# Shaping a helical minibinder against Alba

A methionine, with its long, flexible, sulfur-containing side chain, sits near the start of an exposed helix on the DNA/RNA-binding protein Alba from Nitrososphaerota. That helix and its surroundings form the site for a 91-residue minibinder. Every structure and outcome here comes from prediction, and nothing has been measured.

Target sequence: MSSEASEVKESEVKESEVKESEVKESNRDAGGTRDTIFIGKKPLMAYVTATLIQLASIPKVSIKARGMSIGRAVDVAQIISRKTENAGYTIGDIKIGSESLESKDGRQRNVSTIDIEVKRT

Starting binder: DEDEEDEYARRQDAEEEELIDLIVRIIILYQKLKKRKGNRRYIKPIRKLLKRVRKIFKKNPELADEEIEDRLRRLLRRIAEREEEEEDEDQ

The predicted pose of the binder on its target:
């Protein structure tokens, strides 16, 4: 007959799910002065979700990509723009550019880049 | 059959679309909660939407990752803190 701490665990979710020591540093500067999402190989949904959640905390986010990921960055930005068009968000500046990268064979090559701003108005 | 594969893909797209719609609703409500005192009427709807998001992630683990769950957990904490602050102010 343990009476089992009486199943008063309504507040348990708040306590057990928050380990502040592990995220303290990254949360100090409203996203650690990083308002940027770098597009890689994860599913597009992961980047869309991360960008939207970041936009809950700060008013502007930058979506950046290089080379073959540029199309994915445009897709992410377009999905967000469509889903938030009635909520005061818009695509801001779009910058394209080039970076010099070193290939596996040691040669330098240029890779296109993009930086797409999404912002709350 | 080709029709089955197309239907499976459409179902998965629909679940991703629902997830995005839920998150957008949460963001809109959270911005209203942050902007004005006395807007605590948005807290309960936000909590309901967040619980639905977590249920979708449990049913579809491939849509969730640890970073997204950490960000959602932090949002829940901020909402709980806001709820306590508004109770104290509303004497």
């Amino acid at each position: 007959m343990s009476s089992e701490a009486s199943e008063v665990k309504e507040s348990e979710v708040k306590e057990s799910e928050v380990k502040e020591s592990e995220v303290k540093e990254s949360n100090r500067d409203a996203g650690g002065t990083r308002d940027t999402i770098f597009i890689g190989k994860k599913p597009l949904m992961a980047y869309v979700t991360a960008t939207l959640i970041q936009l809950a905390s700060i008013p502007k986010v930058s979506i950046k990509a290089r080379g073959m990921s540029i199309g994915r960055a445009v897709d992410v930005a377009q999905i967000i723009s469509r889903k938030t068009e009635n909520a005061g968000y818009t695509i801001g500046d779009i910058k394209i550019g080039s970076e010099s990268l070193e290939s596996k064979d040691g040669r330098q090559r240029n890779v296109s880049t993009i930086d797409i701003e999404v912002k709350r108005t | 059959d080709e029709d089955e594969e197309d239907e499976y893909a459409r179902r998965q797209d629909a679940e991703e679309e629902e997830l995005i719609d839920l998150i957008v609703r949460i963001i809109i409500l959270y911005q209203k909660l942050k902007k004005r005192k006395g807007n605590r009427r948005y807290i309960k709807p936000i909590r309901k939407l967040l619980k639905r998001v977590r249920k979708i992630f449990k049913k579809n683990p491939e849509l969730a990752d640890e970073e997204i769950e950490d960000r959602l957990r932090r949002l829940l904490r901020r909402i709980a803190e806001r709820e306590e602050e508004e109770e104290d102010e509303d004497q």

At the outset, binder helix 1 lies along Alba from Met45 to Ala56 and also reaches Alba's Lys83, Ala87, Tyr89 and Arg120. Binder helix 3 and the preceding loop meet Alba's Lys42, Ala46, Thr49, Ile53 and Gln54. Substitutions are always in the binder, and each mutant is compared with the baseline, the best design so far.

## 1. Glu17Asp, Asp65Leu, Arg74Glu

This mutant is inferior by the score and yields no reliable pose. In the baseline, Glu17 on helix 1 and Asp65 in the loop form salt bridges with Alba's Lys83 and Lys42, while Arg74 on helix 3 has no stable partner. Shortening one acid and removing the other may undermine both bridges.

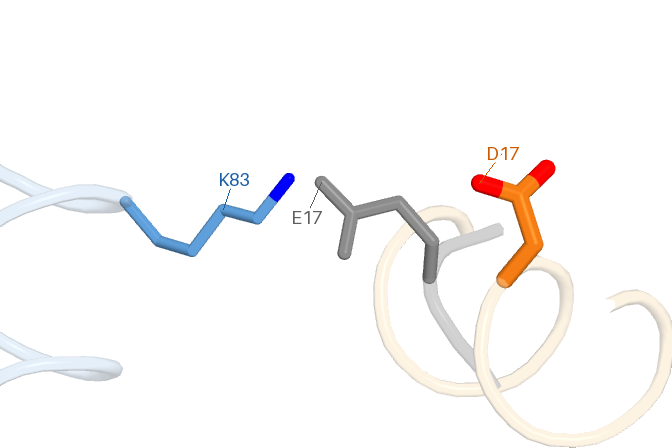
Glu17Asp near Alba's Lys83, with the mutant overlaid on the baseline pose (old side chain gray, new orange, target residues blue). Only one of the repeated predictions is pictured each time, with dashes for its possible hydrogen bonds; the text follows the consensus of the predictions, so the two can differ.

## 2. Glu17Ile, Glu67Leu, Ile68Pro

Predicted affinity falls, again without a dependable pose. Isoleucine cannot form the salt bridge to Alba's Lys83. On helix 3, the baseline's Glu67 only grazes Alba's Lys42, but Ile68 rests on Alba's Ala46 and Thr49. Proline lacks a backbone NH and may distort that helix, though its share of the loss is unknown.

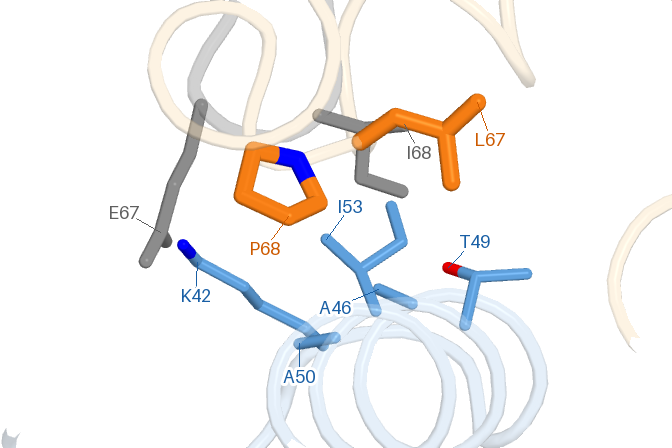
Ile68Pro and Glu67Leu with Alba's Lys42, Ala46, Thr49, Ala50 and Ile53.

## 3. Glu16Phe, Ile20Met, Ile23Tyr

By the score, this mutant is level with the baseline. Along helix 1, Phe16 keeps Alba's Met45 and adds Val48, Met20 gives up Met45, and Tyr23 touches the same target trio as isoleucine: Thr49, Leu52 and Ile53. Binder Gln31 loses its hydrogen bond to Alba's Arg120. The surface seems to tolerate these larger side chains together, but they are not kept.

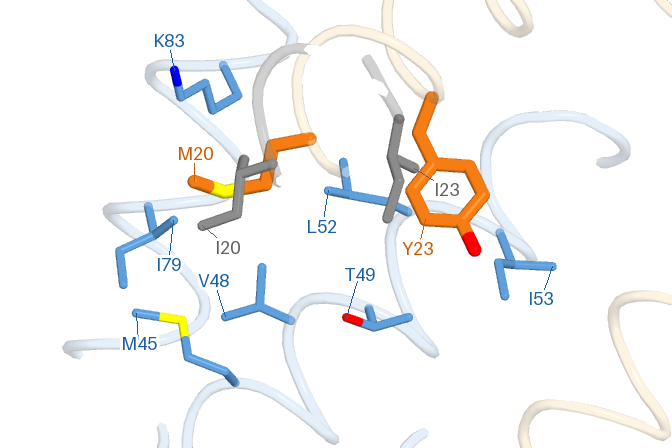
Ile20Met and Ile23Tyr among target residues including Met45, Val48, Thr49, Leu52 and Ile53.

## 4. Ala80Ile

Predicted affinity holds steady. Neither side chain at this helix 3 position makes lasting contact with Alba, so the extra bulk probably buries little. Binder Glu67 gains a salt bridge to Alba's Arg34, but the baseline stands.

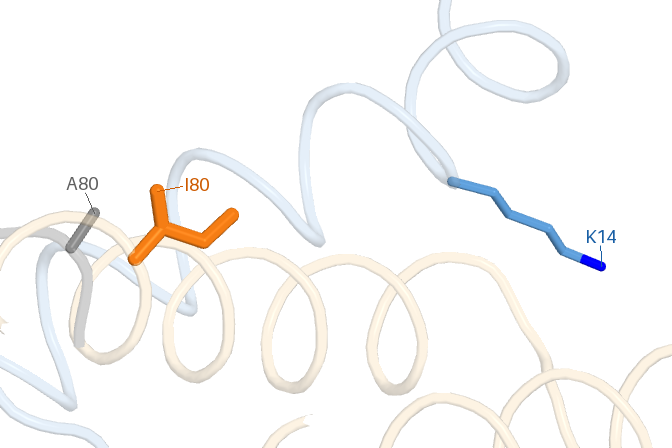
Ala80Ile with Alba's Lys14.

## 5. Glu16Asp, Asp65Leu, Ile68Val

The score rates this mutant inferior. Asp16 still touches Alba's Met45, but Leu65 cannot pair with Alba's Lys42, and the shorter Val68 leaves Alba's Ala46 and Thr49. The pose shifts, and binder Arg71 loses its hydrogen bond to Alba's Gln54. The start of helix 3 seems to have lost its footing.

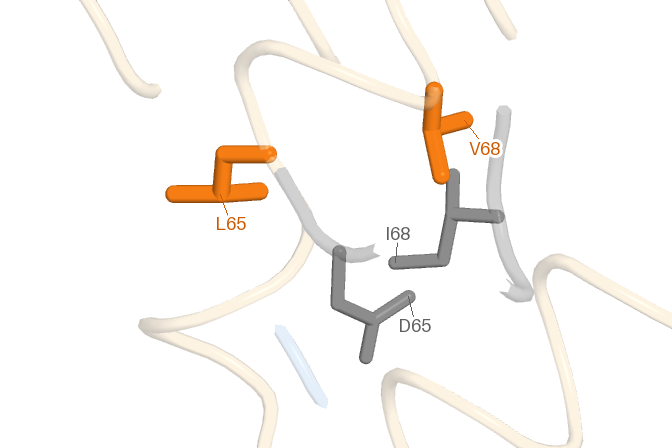
Ile68Val and Asp65Leu, with the old binder overlaid on the new pose and no target residue near enough to draw.

## 6. Ile23Leu

Predicted affinity rises sharply, and this mutant becomes the baseline. Leucine touches the same target residues as isoleucine, Thr49, Leu52 and Ile53, so its contacts alone do not explain the gain. It branches farther from the backbone and favors helices more, which may seat helix 1 better. Further along that helix, Gln31 switches its hydrogen bond from Alba's Arg120 to Tyr89, and Lys34 gains one to the backbone of Alba's Ser57.

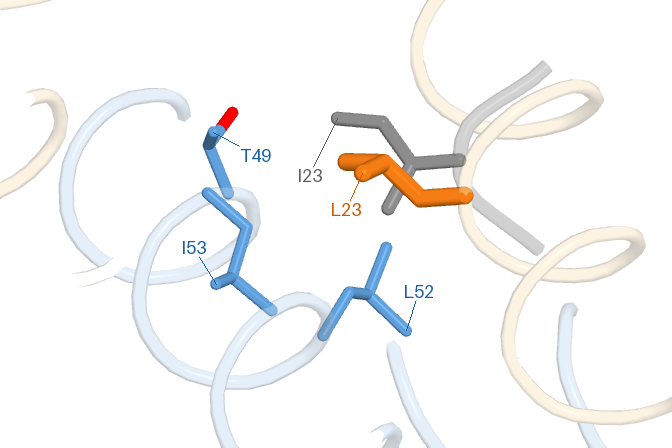
Ile23Leu against Alba's Thr49, Leu52 and Ile53.

## 7. Arg78Glu

The score is essentially unmoved. On helix 3, arginine leans on Alba's Ser57, whereas glutamate hydrogen-bonds to it and forms a salt bridge with Alba's Arg34. Binder Arg74 meanwhile loses contact with that arginine. Exposed polar bonds compete with water, which may be why they add so little, and the baseline keeps Arg78.

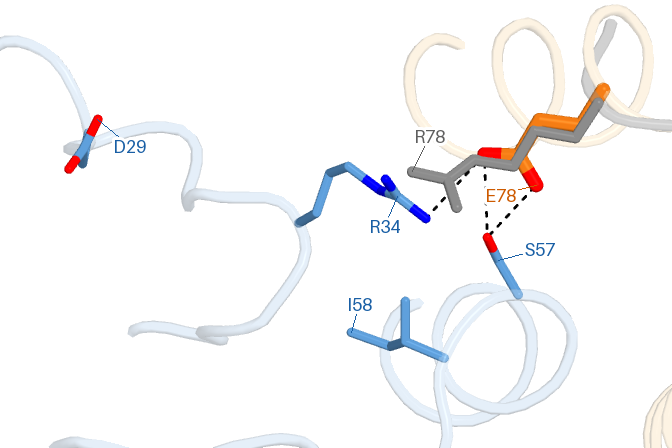
Arg78Glu with Alba's Asp29, Arg34, Ser57 and Ile58.

## 8. Glu16Trp, Ile27Phe, Ile28Trp

This mutant is far inferior by the score. On helix 1, Trp16 stays on Alba's Met45, Phe27 trades Alba's Leu52 for Arg120, and Trp28 adds a backbone hydrogen bond to its contact with Alba's Ala87. The pose shifts, and binder Tyr30 and Gln31 lose their contacts with Alba's Ala56 and Tyr89, respectively. Together, the rings may be too bulky to let the helix settle.

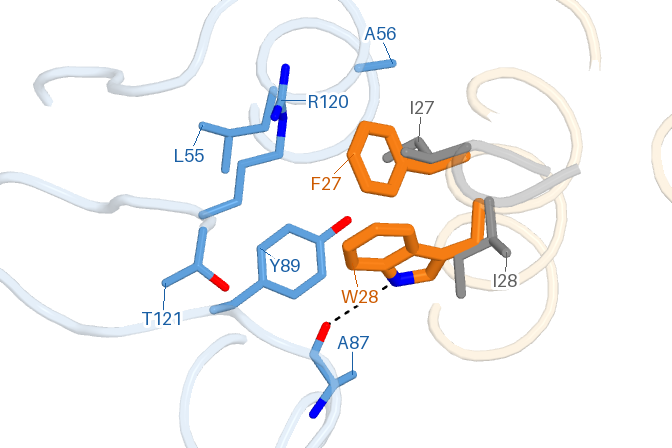
Ile27Phe and Ile28Trp near Alba's Leu55, Ala56, Ala87, Tyr89 and Arg120, with the old binder overlaid on the new pose.

## 9. Leu23Ala

Predicted affinity falls steeply. Alanine retains only Alba's Leu52, giving up Thr49 and Ile53. The binder moves, its Ile20 leaving Alba's Leu52 and its Ile68 leaving Alba's Thr49. This lone substitution suggests that position 23 needs enough nonpolar bulk to support the surrounding interface.

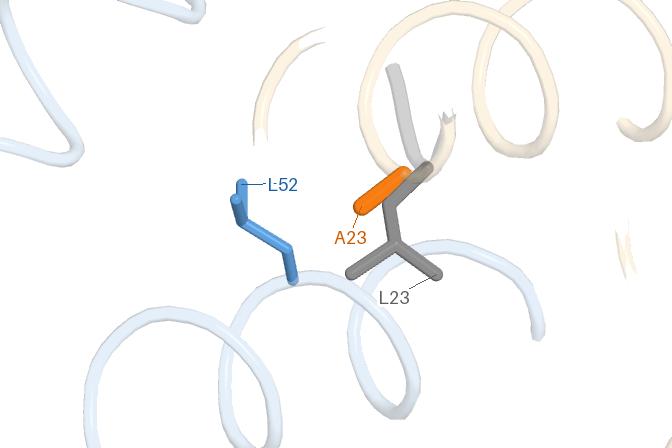
Leu23Ala beside Alba's Leu52, with the old binder overlaid on the new pose.

## 10. Glu17Arg, Lys34Arg, Leu50Phe

The result is inferior by the score. Binder Arg34 preserves the hydrogen bond to the backbone of Alba's Ser57, and position 50 on helix 2 has no stable target contact either way. Arg17, however, replaces the salt bridge to Alba's Lys83 with a like charge, a plausible cause. The pose shifts, taking binder Ile20 off Alba's Leu52.

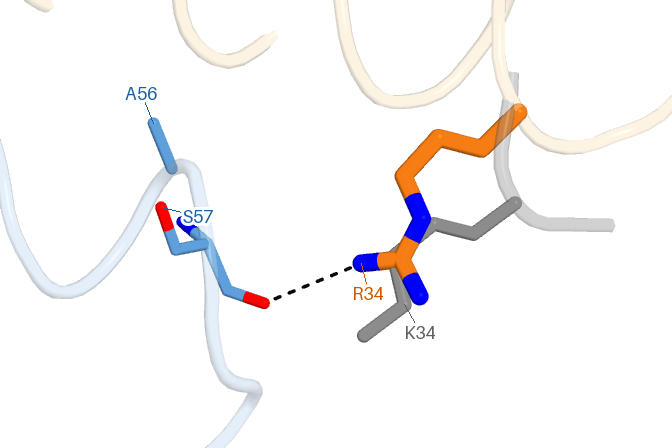
Lys34Arg with Alba's Ala56 and Ser57.

## 11. Ile20Asp, Lys34Ala, Arg78Val

A large fall in predicted affinity follows. Asp20 keeps Alba's Met45 and Lys83 but loses Val48 and Leu52, nonpolar neighbors that poorly suit a charge. Ala34 and Val78 both let go of Alba's Ser57. In the altered pose, binder Leu23 also leaves Alba's Leu52, so the damage extends beyond the substituted positions.

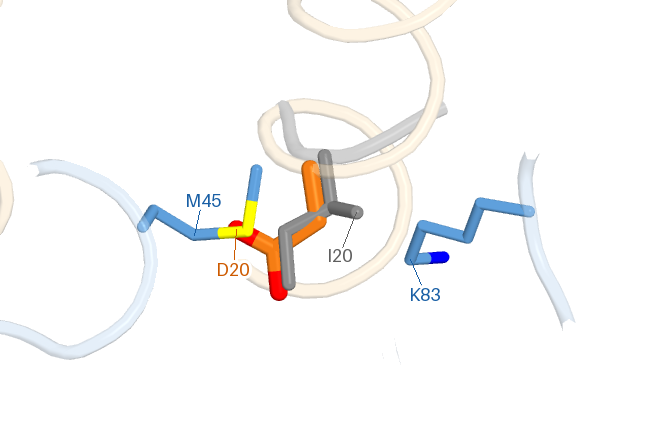
Ile20Asp near Alba's Met45 and Lys83, with the old binder overlaid on the new pose.

## 12. Leu19Arg, Arg71Phe, Leu75Phe

By the score, this mutant is markedly inferior. Position 19 on helix 1 only brushes the target before and after. On helix 3, Arg71 hydrogen-bonds to Alba's Gln54 and the backbone of Alba's Arg34 and Thr36, which phenylalanine cannot do. Phe71 lands on Alba's Ile53, as does Phe75, abandoning leucine's contact with Alba's Ala56. The pose shifts, and binder Ile20 and Leu23 both lose Alba's Leu52.

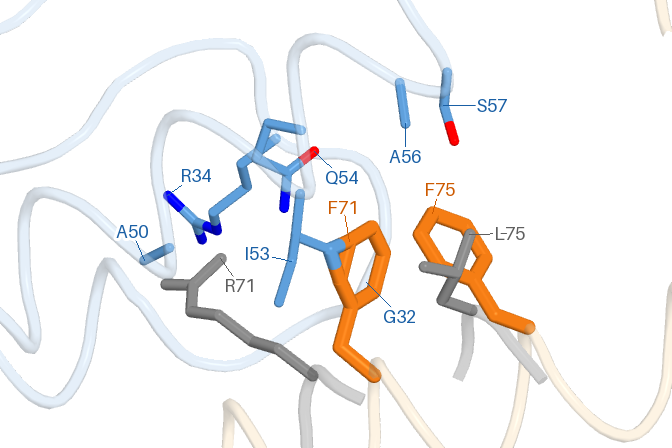
Arg71Phe and Leu75Phe among target residues including Arg34, Ala50, Ile53, Gln54 and Ala56.

## 13. Asp70Arg, Arg78Glu, Asp88Ala

Predicted affinity rises, and all three helix 3 substitutions enter the baseline. Arg70 gives up aspartate's salt bridge to Alba's Arg34 and just skims Alba's Asp29 and Ala30. Glu78 now bridges to that arginine and hydrogen-bonds to Alba's Ser57, while position 88 has no steady contact. Since Arg78Glu alone made little difference, the gain seems to need one or both companions, perhaps through a better charge distribution.

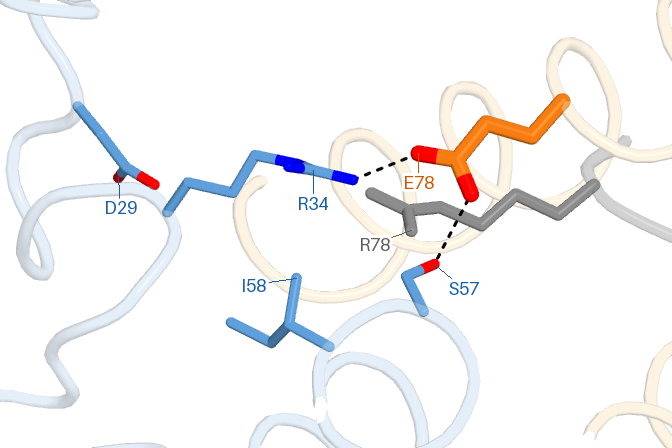
Arg78Glu with Alba's Asp29, Arg34, Ser57 and Ile58.

## 14. Tyr30Met, Glu66Asp

This mutant is superior by the score and becomes the baseline. On helix 1, Met30 keeps tyrosine's contact with Alba's Ala56 but drops Ser57; position 66 on helix 3 has no lasting partner. Binder Gln31 and Lys34 gain backbone hydrogen bonds to Alba's Ala87 and Ala56, respectively, although binder Glu78 loses its salt bridge. Slimmer methionine may let helix 1 draw closer, but neither substitution is tested alone.

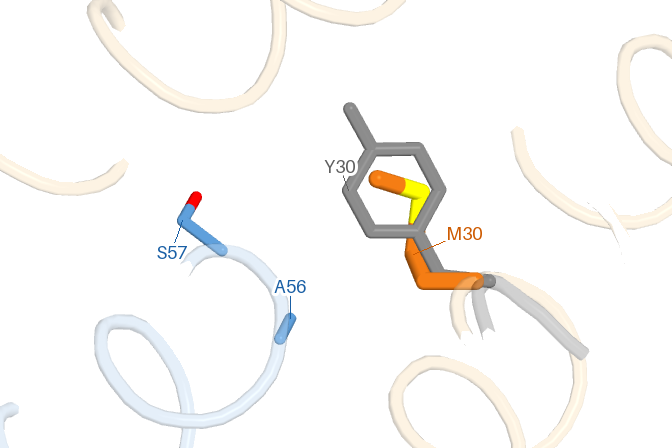
Tyr30Met beside Alba's Ala56 and Ser57.

## 15. Glu16Lys, Glu17Gln, Leu75Phe

Here predicted affinity falls. Lys16 still touches Alba's Met45 and Phe75 still touches Alba's Ala56, but Gln17 reduces the salt bridge with Alba's Lys83 to a neutral hydrogen bond. Binder Leu23 also loses Alba's Ile53. Either the loss of negative charge or crowding by the ring could contribute.

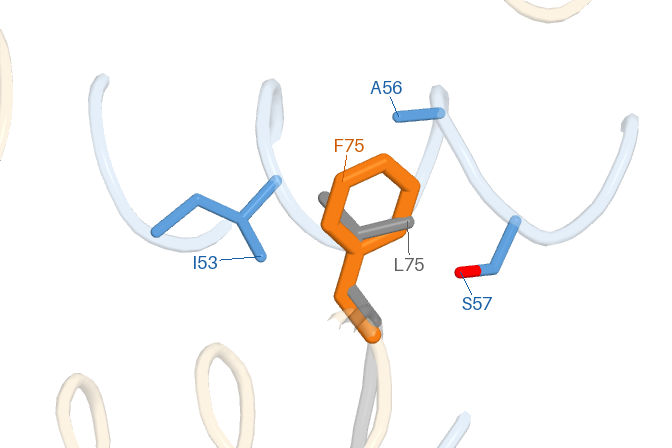
Leu75Phe with Alba's Ile53, Ala56 and Ser57.

## 16. Arg74Gly

The score shows no real change, and the baseline stays. Arg74 only grazes Alba's Arg34, so glycine probably has little to forfeit. Binder Arg71 loses one hydrogen bond, to the backbone of Alba's Thr33, without evident cost.

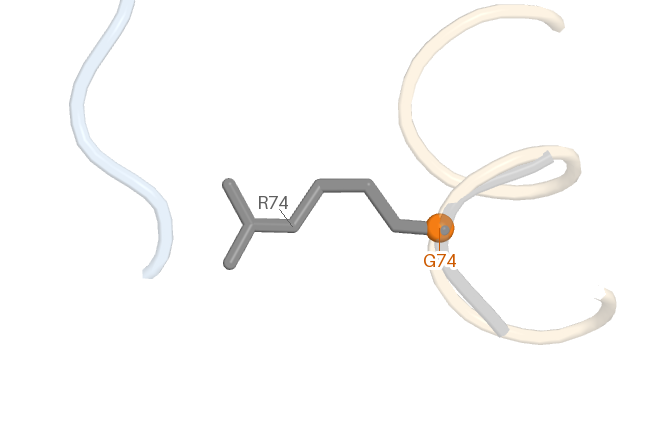
Arg74Gly, with the old binder overlaid on the new pose and no target residue near enough to draw.

## 17. Phe57Trp, Arg71Phe

Predicted affinity falls a long way. Trp57 on helix 2 keeps Alba's Thr49 and adds Ile53. Phe71 rests on Alba's Ile53 and Gln54, but arginine's hydrogen bonds to that glutamine and to the target backbone at Thr33, Arg34 and Thr36 vanish. The pose shifts, as in mutant 12, suggesting that these bonds help position helix 3.

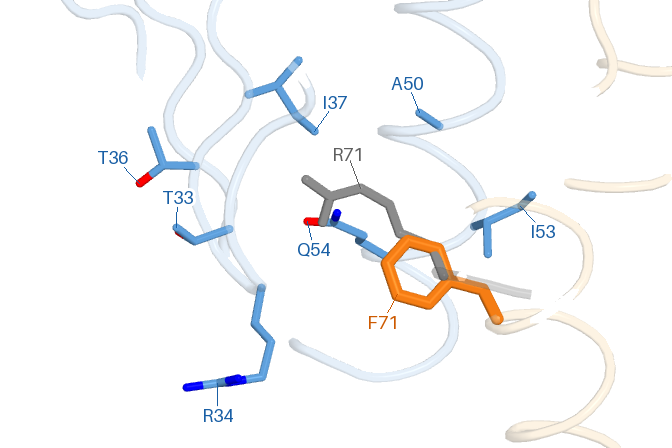
Arg71Phe among target residues including Thr33, Arg34, Thr36, Ile53 and Gln54.

## 18. Leu19Val, Arg71Lys, Leu75Tyr

The score finds this mutant inferior. Val19 loses leucine's contact with Alba's Met45, while Tyr75 adds hydrogen bonds to Alba's Ser57 and the backbone of Alba's Ile53. Lys71 keeps the bond to Alba's Gln54 but none of those to the target backbone, and the pose shifts. Positive charge alone may not replace arginine's broad array of donors.

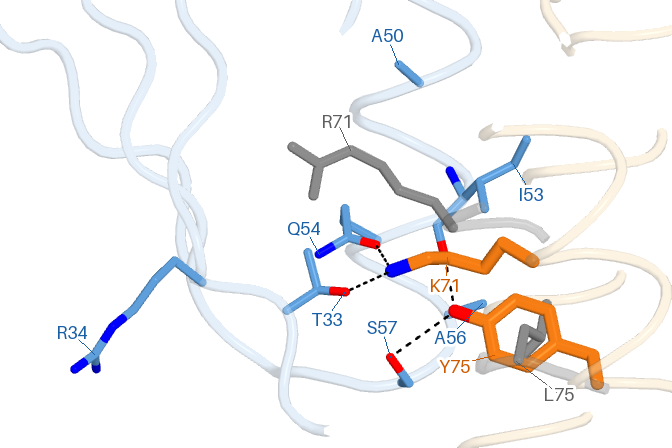
Arg71Lys and Leu75Tyr among target residues including Thr33, Arg34, Ile53, Gln54 and Ser57.

## The resulting design

Mutant 14 is the best overall, far superior to the start by the score and with a confidently predicted interface. It carries Ile23Leu, Tyr30Met, Glu66Asp, Asp70Arg, Arg78Glu and Asp88Ala.

Final binder: DEDEEDEYARRQDAEEEELIDLLVRIIILMQKLKKRKGNRRYIKPIRKLLKRVRKIFKKNPELADDEIERRLRRLLREIAEREEEEEAEDQ

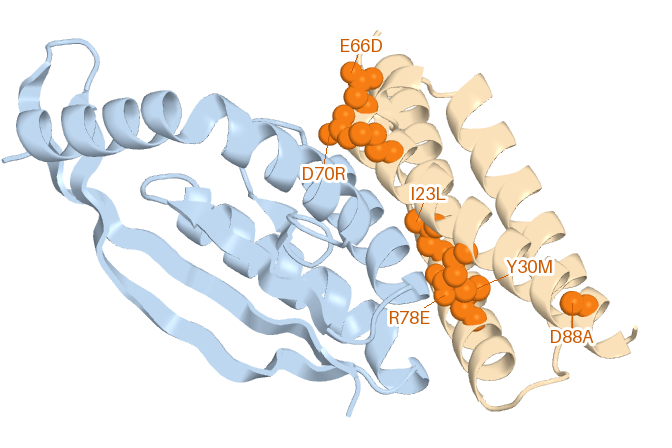
The final complex, with Alba pale blue, the binder pale orange and side chains that differ from the start as orange spheres.

## What Alba wants from a binder

The predictions favor a nonpolar stripe on binder helix 1, with Ile20, Leu23 and Ile27 meeting at Alba's Leu52. The firmest evidence is at position 23, where leucine far outperforms both isoleucine and alanine. Binder Ile68, Leu72 and Leu75 form a second stripe along the same target helix.

Around this core, the models favor Glu17 facing Alba's Lys83, Asp65 facing Alba's Lys42, and Arg71 bonding to Alba's Gln54 and nearby backbone. Binder Met30 rests on Alba's Ala56, with Gln31 and Lys34 supplying hydrogen bonds alongside. Binder positions 74 and 80 appear permissive.

The predictions argue against a charge at binder position 20, a small residue at 23, proline or valine at 68, aromatic rings at 27, 28 or 75, and replacing Glu17, Asp65 or Arg71. Except at position 23, these warnings come from combined substitutions and remain tentative.